# Side-chain swaps in a minibinder against a Bacteroidota DUF2383 domain-containing protein

The starting design was a 63-residue, three-helix minibinder that lay with its first and third helices against a helical face of a DUF2383 domain-containing protein from Bacteroidota.

Target sequence: MENQNTISQLHKEHKEWLNKLLFYRDELSIMDGRILEVAKKKPGKEVMVMVEHFQNQVIIQNEQIDILNHDIKSHEAYLHTAVEKKGADIGTENFSDHQKHRESIAVFEKIFRELREEFIGFLAKSM

Starting binder sequence: MTDDEVLEEARRLIREAARAPEGDDPRKRELAARIRALVREHRDAFTPSQRELIAWMVELIAD

Nonpolar binder side chains gathered around target Phe23 and Ile30, while charged ones paired with target Lys15, Asp26, Arg34, Glu37 and Lys40. All structures and binding effects were computed rather than measured, and may be mistaken. Each design made one swap in the incumbent, the best binder up to that point, and was compared with it.

1. Glu22Ser replaced a binder loop residue that formed a salt bridge with target Lys40 but lay against the like-charged target Glu37. Predicted affinity was about the same, and the starting design remained the incumbent. Serine only grazed both residues, so the loss of an attraction may have been offset by relief of a repulsion.

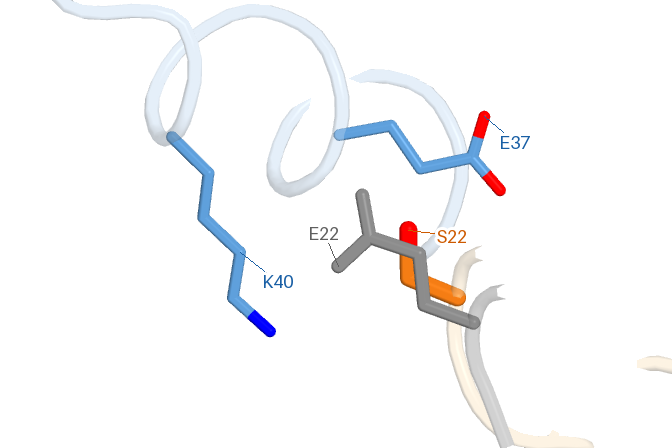
Glu22Ser beside target Glu37 and Lys40, with the old side chain in gray, the new one in orange and target residues in blue. These views use one predicted model apiece and draw its polar contacts as dashes; the text counts only contacts that most of the models share.

2. Asp4Phe exchanged the first-helix aspartate that paired with target Lys15. The swap was computed to be strongly unfavorable. Phenylalanine found no lasting contact with the target, suggesting that a useful charge pair had been given up for nothing in return.

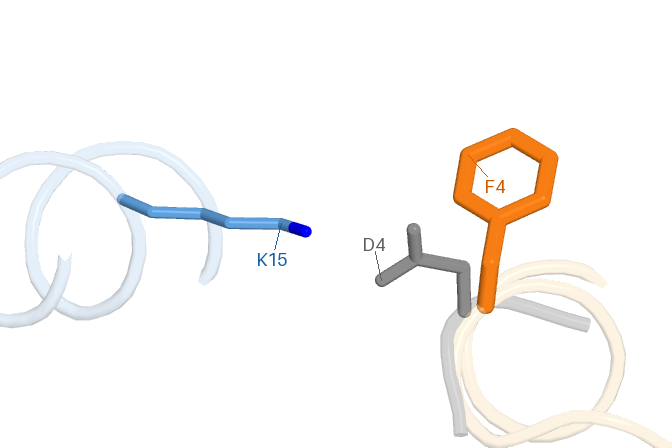
Asp4Phe with target Lys15.

3. Arg11Val shortened a first-helix residue that rested on target Leu22 and Phe23 and formed a salt bridge with Asp26. Predicted affinity was much lower. The binder adopted a different pose, with its valine against target Ala124. A short, uncharged side chain probably could not anchor the original arrangement.

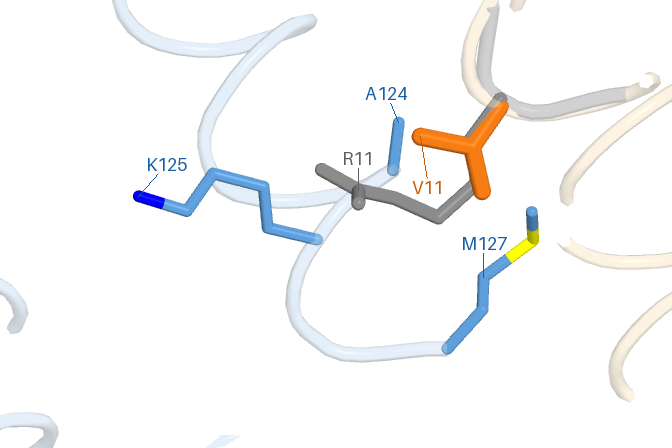
Arg11Val with target Ala124, Lys125 and Met127, the old binder superimposed on the new pose.

4. Asp4Ala trimmed the partner of target Lys15 to a methyl group. This design had lower predicted affinity. Alanine made no stable target contact, and a penalty with so small a residue pointed to the missing carboxylate as a cost in itself.

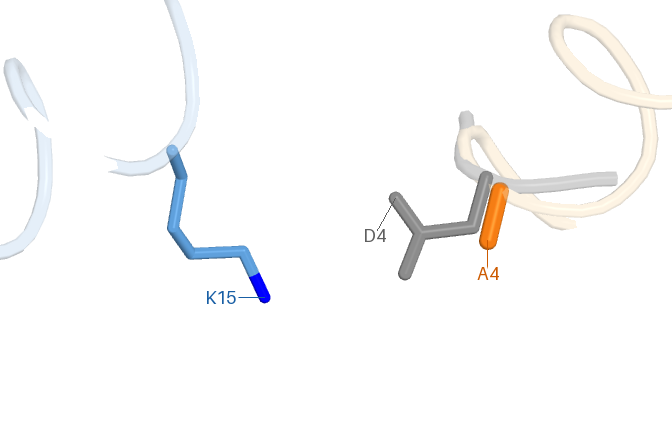
Asp4Ala with target Lys15.

5. Leu60Val altered a third-helix residue that touched target Ile30 and hydrogen-bonded through its backbone to target Arg34. The change was computed to be unfavorable. Valine kept both interactions, so the contacts did not explain the result, although its weaker preference for helices may have contributed.

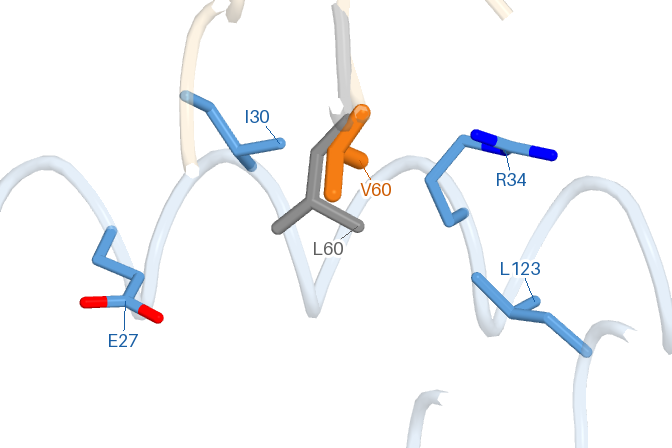
Leu60Val among target Glu27, Ile30, Arg34 and Leu123.

6. Met57Glu put a charge in the third helix, where methionine lay against target Phe23, Asp26, Glu27 and Ile30. Predicted affinity was essentially unchanged, and the swap was not kept. Glutamate still packed against Phe23, Glu27 and Ile30, but brought its charge close to both target acids. Binder Ala10 and Leu60 gained contacts with target Phe23 and Phe119, respectively, while binder Gln50 left Phe23. These gains and costs may have balanced.

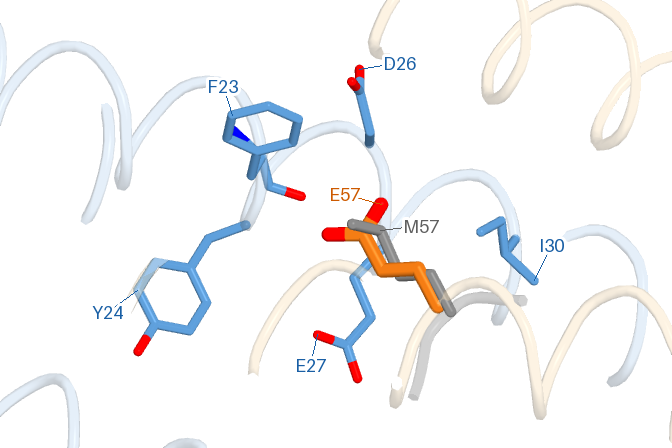
Met57Glu among target Phe23, Tyr24, Asp26, Glu27 and Ile30.

7. Asp4His placed an imidazole ring where aspartate had paired with target Lys15. Predicted affinity came out lower. The largely neutral histidine held no persistent target contact, consistent with a need for negative charge at this position.

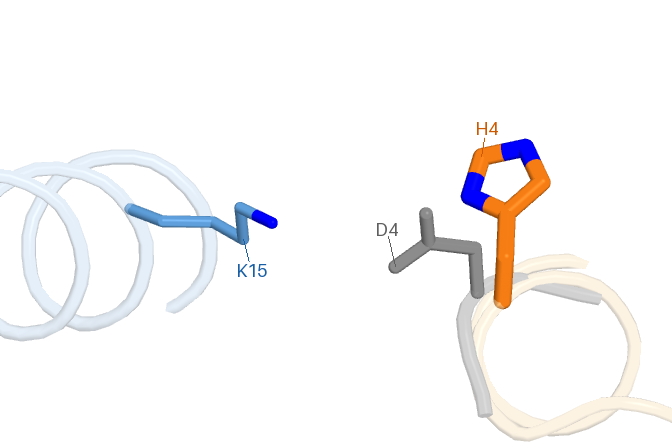
Asp4His with target Lys15.

8. Gln50Leu replaced a polar third-helix residue that leaned on target Phe23. The swap was computed to be favorable, and this design became the incumbent. Leucine contacted both target Lys20 and Phe23; binder Ala10 also reached Phe23, and binder Arg11 hydrogen-bonded to the backbone of target Leu22. A hydrocarbon side chain probably suited the aromatic ring and the lysine's aliphatic stem better than an amide did.

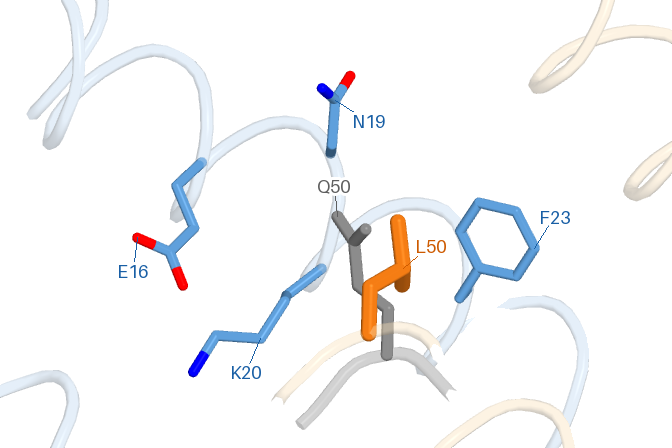
Gln50Leu among target Glu16, Asn19, Lys20 and Phe23.

9. Trp56His reduced a third-helix ring that, in the incumbent, touched target Arg116 and Ile120 and hydrogen-bonded to Glu27. Predicted affinity was higher, and the swap was carried forward. Histidine retained only the Arg116 contact. Binder Leu7 gained target Asn19, while binder Arg11 lost its hydrogen bond to the target backbone. The contacts gave no clear explanation, though a smaller, more polar ring may have been easier to accommodate among charged neighbors.

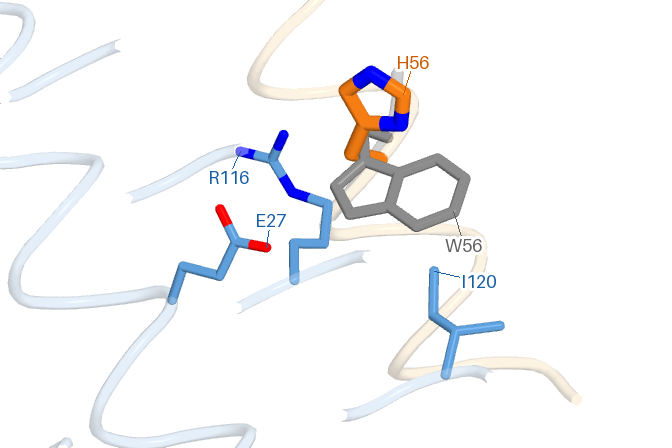
Trp56His with target Glu27, Arg116 and Ile120.

10. Arg11Tyr substituted an aromatic ring for the arginine that lay across target Leu22 and Phe23 and paired with Asp26. The computed effect was strongly unfavorable. Tyrosine touched all three but could not form the salt bridge, which passed to binder Arg15. Binder Leu7 lost target Asn19 and Phe23, and binder Ala18 lost target Ile30, suggesting a less well seated first helix.

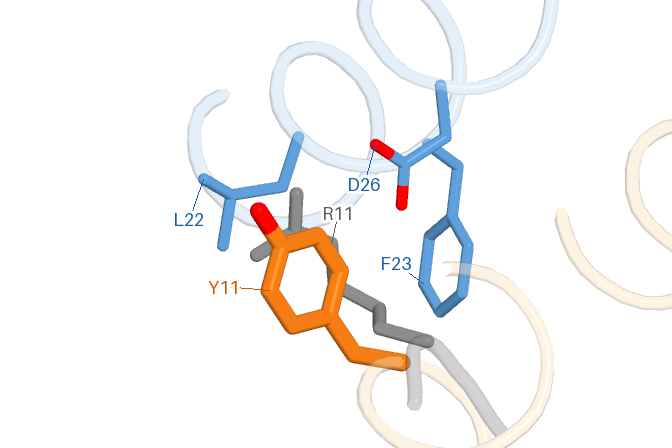
Arg11Tyr with target Leu22, Phe23 and Asp26.

11. Met57Phe put a rigid ring in place of the flexible chain contacting target Phe23, Asp26, Glu27 and Ile30. Predicted affinity was far lower. Phenylalanine merely brushed Ile30, binder Ile14 lost target Asp26, and the salt bridges from binder Glu22 and Lys28 to target Lys40 and Glu37 disappeared. The ring apparently fitted poorly and disturbed the wider interface.

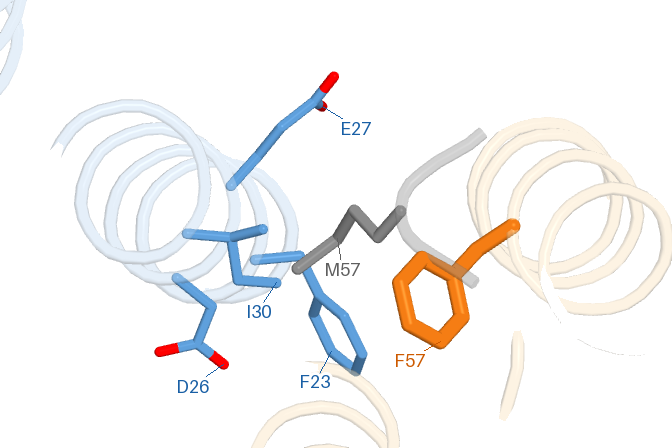
Met57Phe among target Phe23, Asp26, Glu27 and Ile30.

12. Arg11Lys offered a different positive side chain where arginine met target Leu22, Phe23 and Asp26. It was computed to be unfavorable. Lysine kept the Leu22 and Phe23 contacts, but binder Arg15 again took over Asp26, and binder Leu7 and Ala18 lost target Asn19 and Ile30, respectively. Arginine's reach and broad guanidinium group seemed to matter beyond its charge.

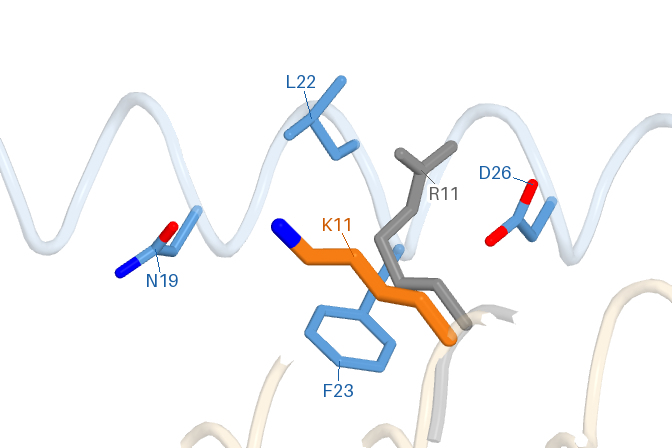
Arg11Lys with target Asn19, Leu22, Phe23 and Asp26.

13. Met57Ile introduced a branched side chain where methionine touched target Phe23, Asp26, Glu27 and Ile30. With higher predicted affinity, this design became the incumbent. Isoleucine contacted only Phe23 and Glu27. Binder Leu53 gained target Lys20 and binder Asp63 made a backbone hydrogen bond to target Arg34, although binder Leu7 left Phe23. The compact residue may have let the third helix settle more snugly.

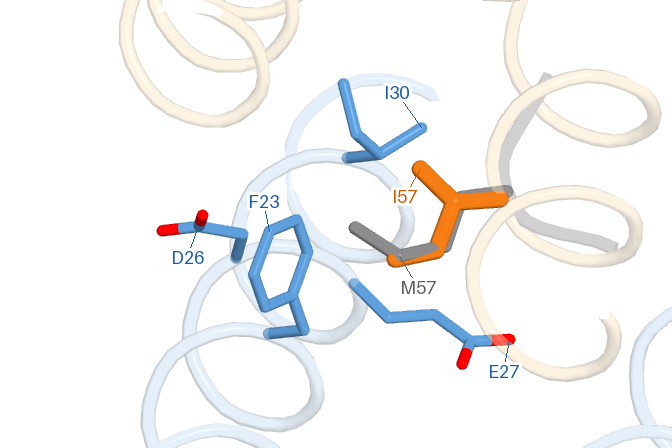
Met57Ile among target Phe23, Asp26, Glu27 and Ile30.

14. Ala10Leu enlarged a first-helix residue touching target Phe23. The swap was computed to be neutral and was not retained. Leucine met the same ring, and binder Leu7 regained its contact there. Perhaps Phe23 was already covered well enough that extra nonpolar surface added little.

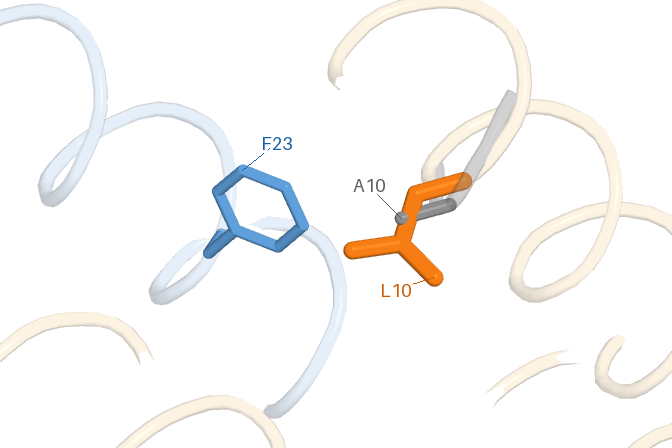
Ala10Leu with target Phe23.

15. His56Glu placed an acid where histidine rested against target Arg116. Predicted affinity stayed about level, so histidine remained. Glutamate packed against the arginine without forming a salt bridge, which may explain why the complementary charge brought no advantage.

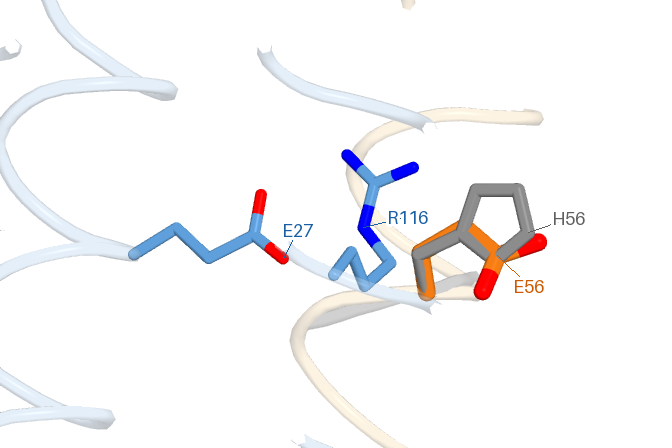
His56Glu with target Glu27 and Arg116.

16. Glu22Pro changed the loop residue that touched target Glu37 and paired with Lys40. The computed effect was neutral, and the incumbent stood. Proline lay against target Leu36, Glu37 and Lys40, the backbone of binder Gly23 hydrogen-bonded to Glu37, and binder Leu60 packed against target Arg34. These contacts plausibly made up for the lost salt bridge.

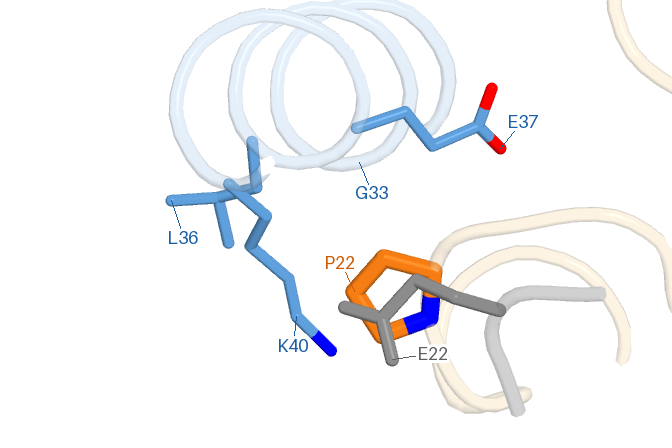
Glu22Pro among target Gly33, Leu36, Glu37 and Lys40.

17. Ile57Tyr set a phenol ring where isoleucine contacted target Phe23 and Glu27. Predicted affinity was lower. Tyrosine touched both and hydrogen-bonded to Glu27 and the Phe23 backbone, but the pose shifted. Binder Ile14 lost target Asp26 and Ile30, and binder Glu22 lost target Glu37, while binder Arg15 paired with Asp26. As with phenylalanine, aromatic bulk probably came at the expense of packing elsewhere.

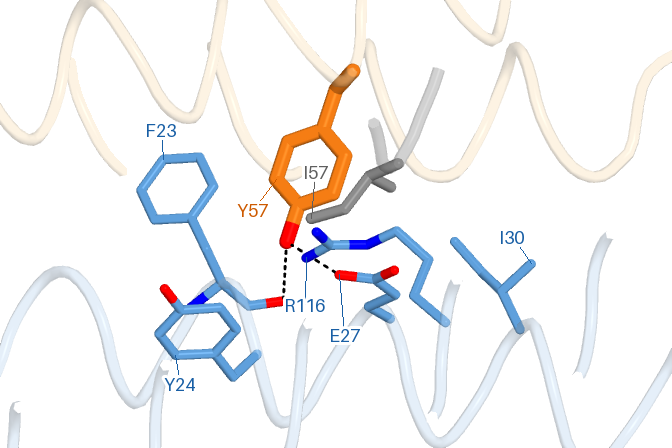
Ile57Tyr among target Phe23, Tyr24, Glu27, Ile30 and Arg116.

18. Arg15Glu reversed the charge of a first-helix residue that only skimmed target Asp26. Predicted affinity hardly moved, and the swap was left out. Glutamate made no lasting target contact, while binder Leu60 gained packing against target Arg34. With binder Arg11 in place, position 15 appeared to contribute little.

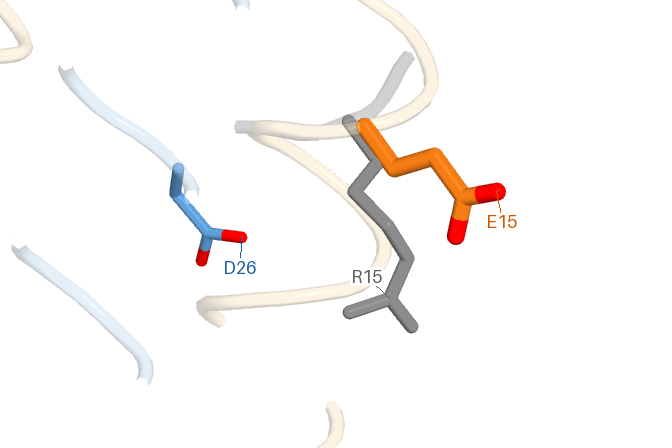
Arg15Glu with target Asp26.

The best design overall was design 13, Gln50Leu/Trp56His/Met57Ile. Its predicted affinity was much higher than that of the starting design, and its interface was modelled with confidence.

Final binder sequence: MTDDEVLEEARRLIREAARAPEGDDPRKRELAARIRALVREHRDAFTPSLRELIAHIVELIAD

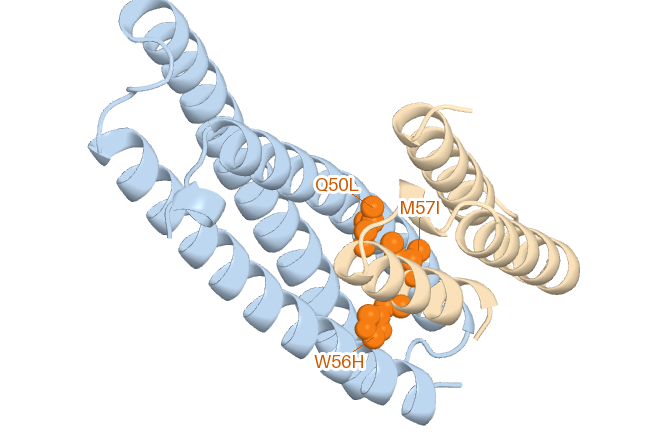
The final complex, with the target in pale blue, the binder in pale orange and the side chains of Gln50Leu/Trp56His/Met57Ile as orange spheres.

The predictions favored a binder that covered target Phe23 and Ile30 with aliphatic side chains. Binder Ala10, Ile14, Leu50, Leu53, Ile54 and Ile57 surrounded Phe23, while binder Ile14, Leu60 and Ile61 met Ile30. Leucine was preferred to glutamine at position 50 and to valine at 60, isoleucine did best at 57, and histidine or glutamate served at 56 in place of tryptophan.

Around this core, the predictions favored two salt bridges, from binder Asp4 to target Lys15 and from binder Arg11 to target Asp26, whereas binder positions 10, 15 and 22 tolerated the swaps tried. The main changes to avoid were removing the acid at 4, replacing arginine at 11 even with lysine, and placing an aromatic ring at 57.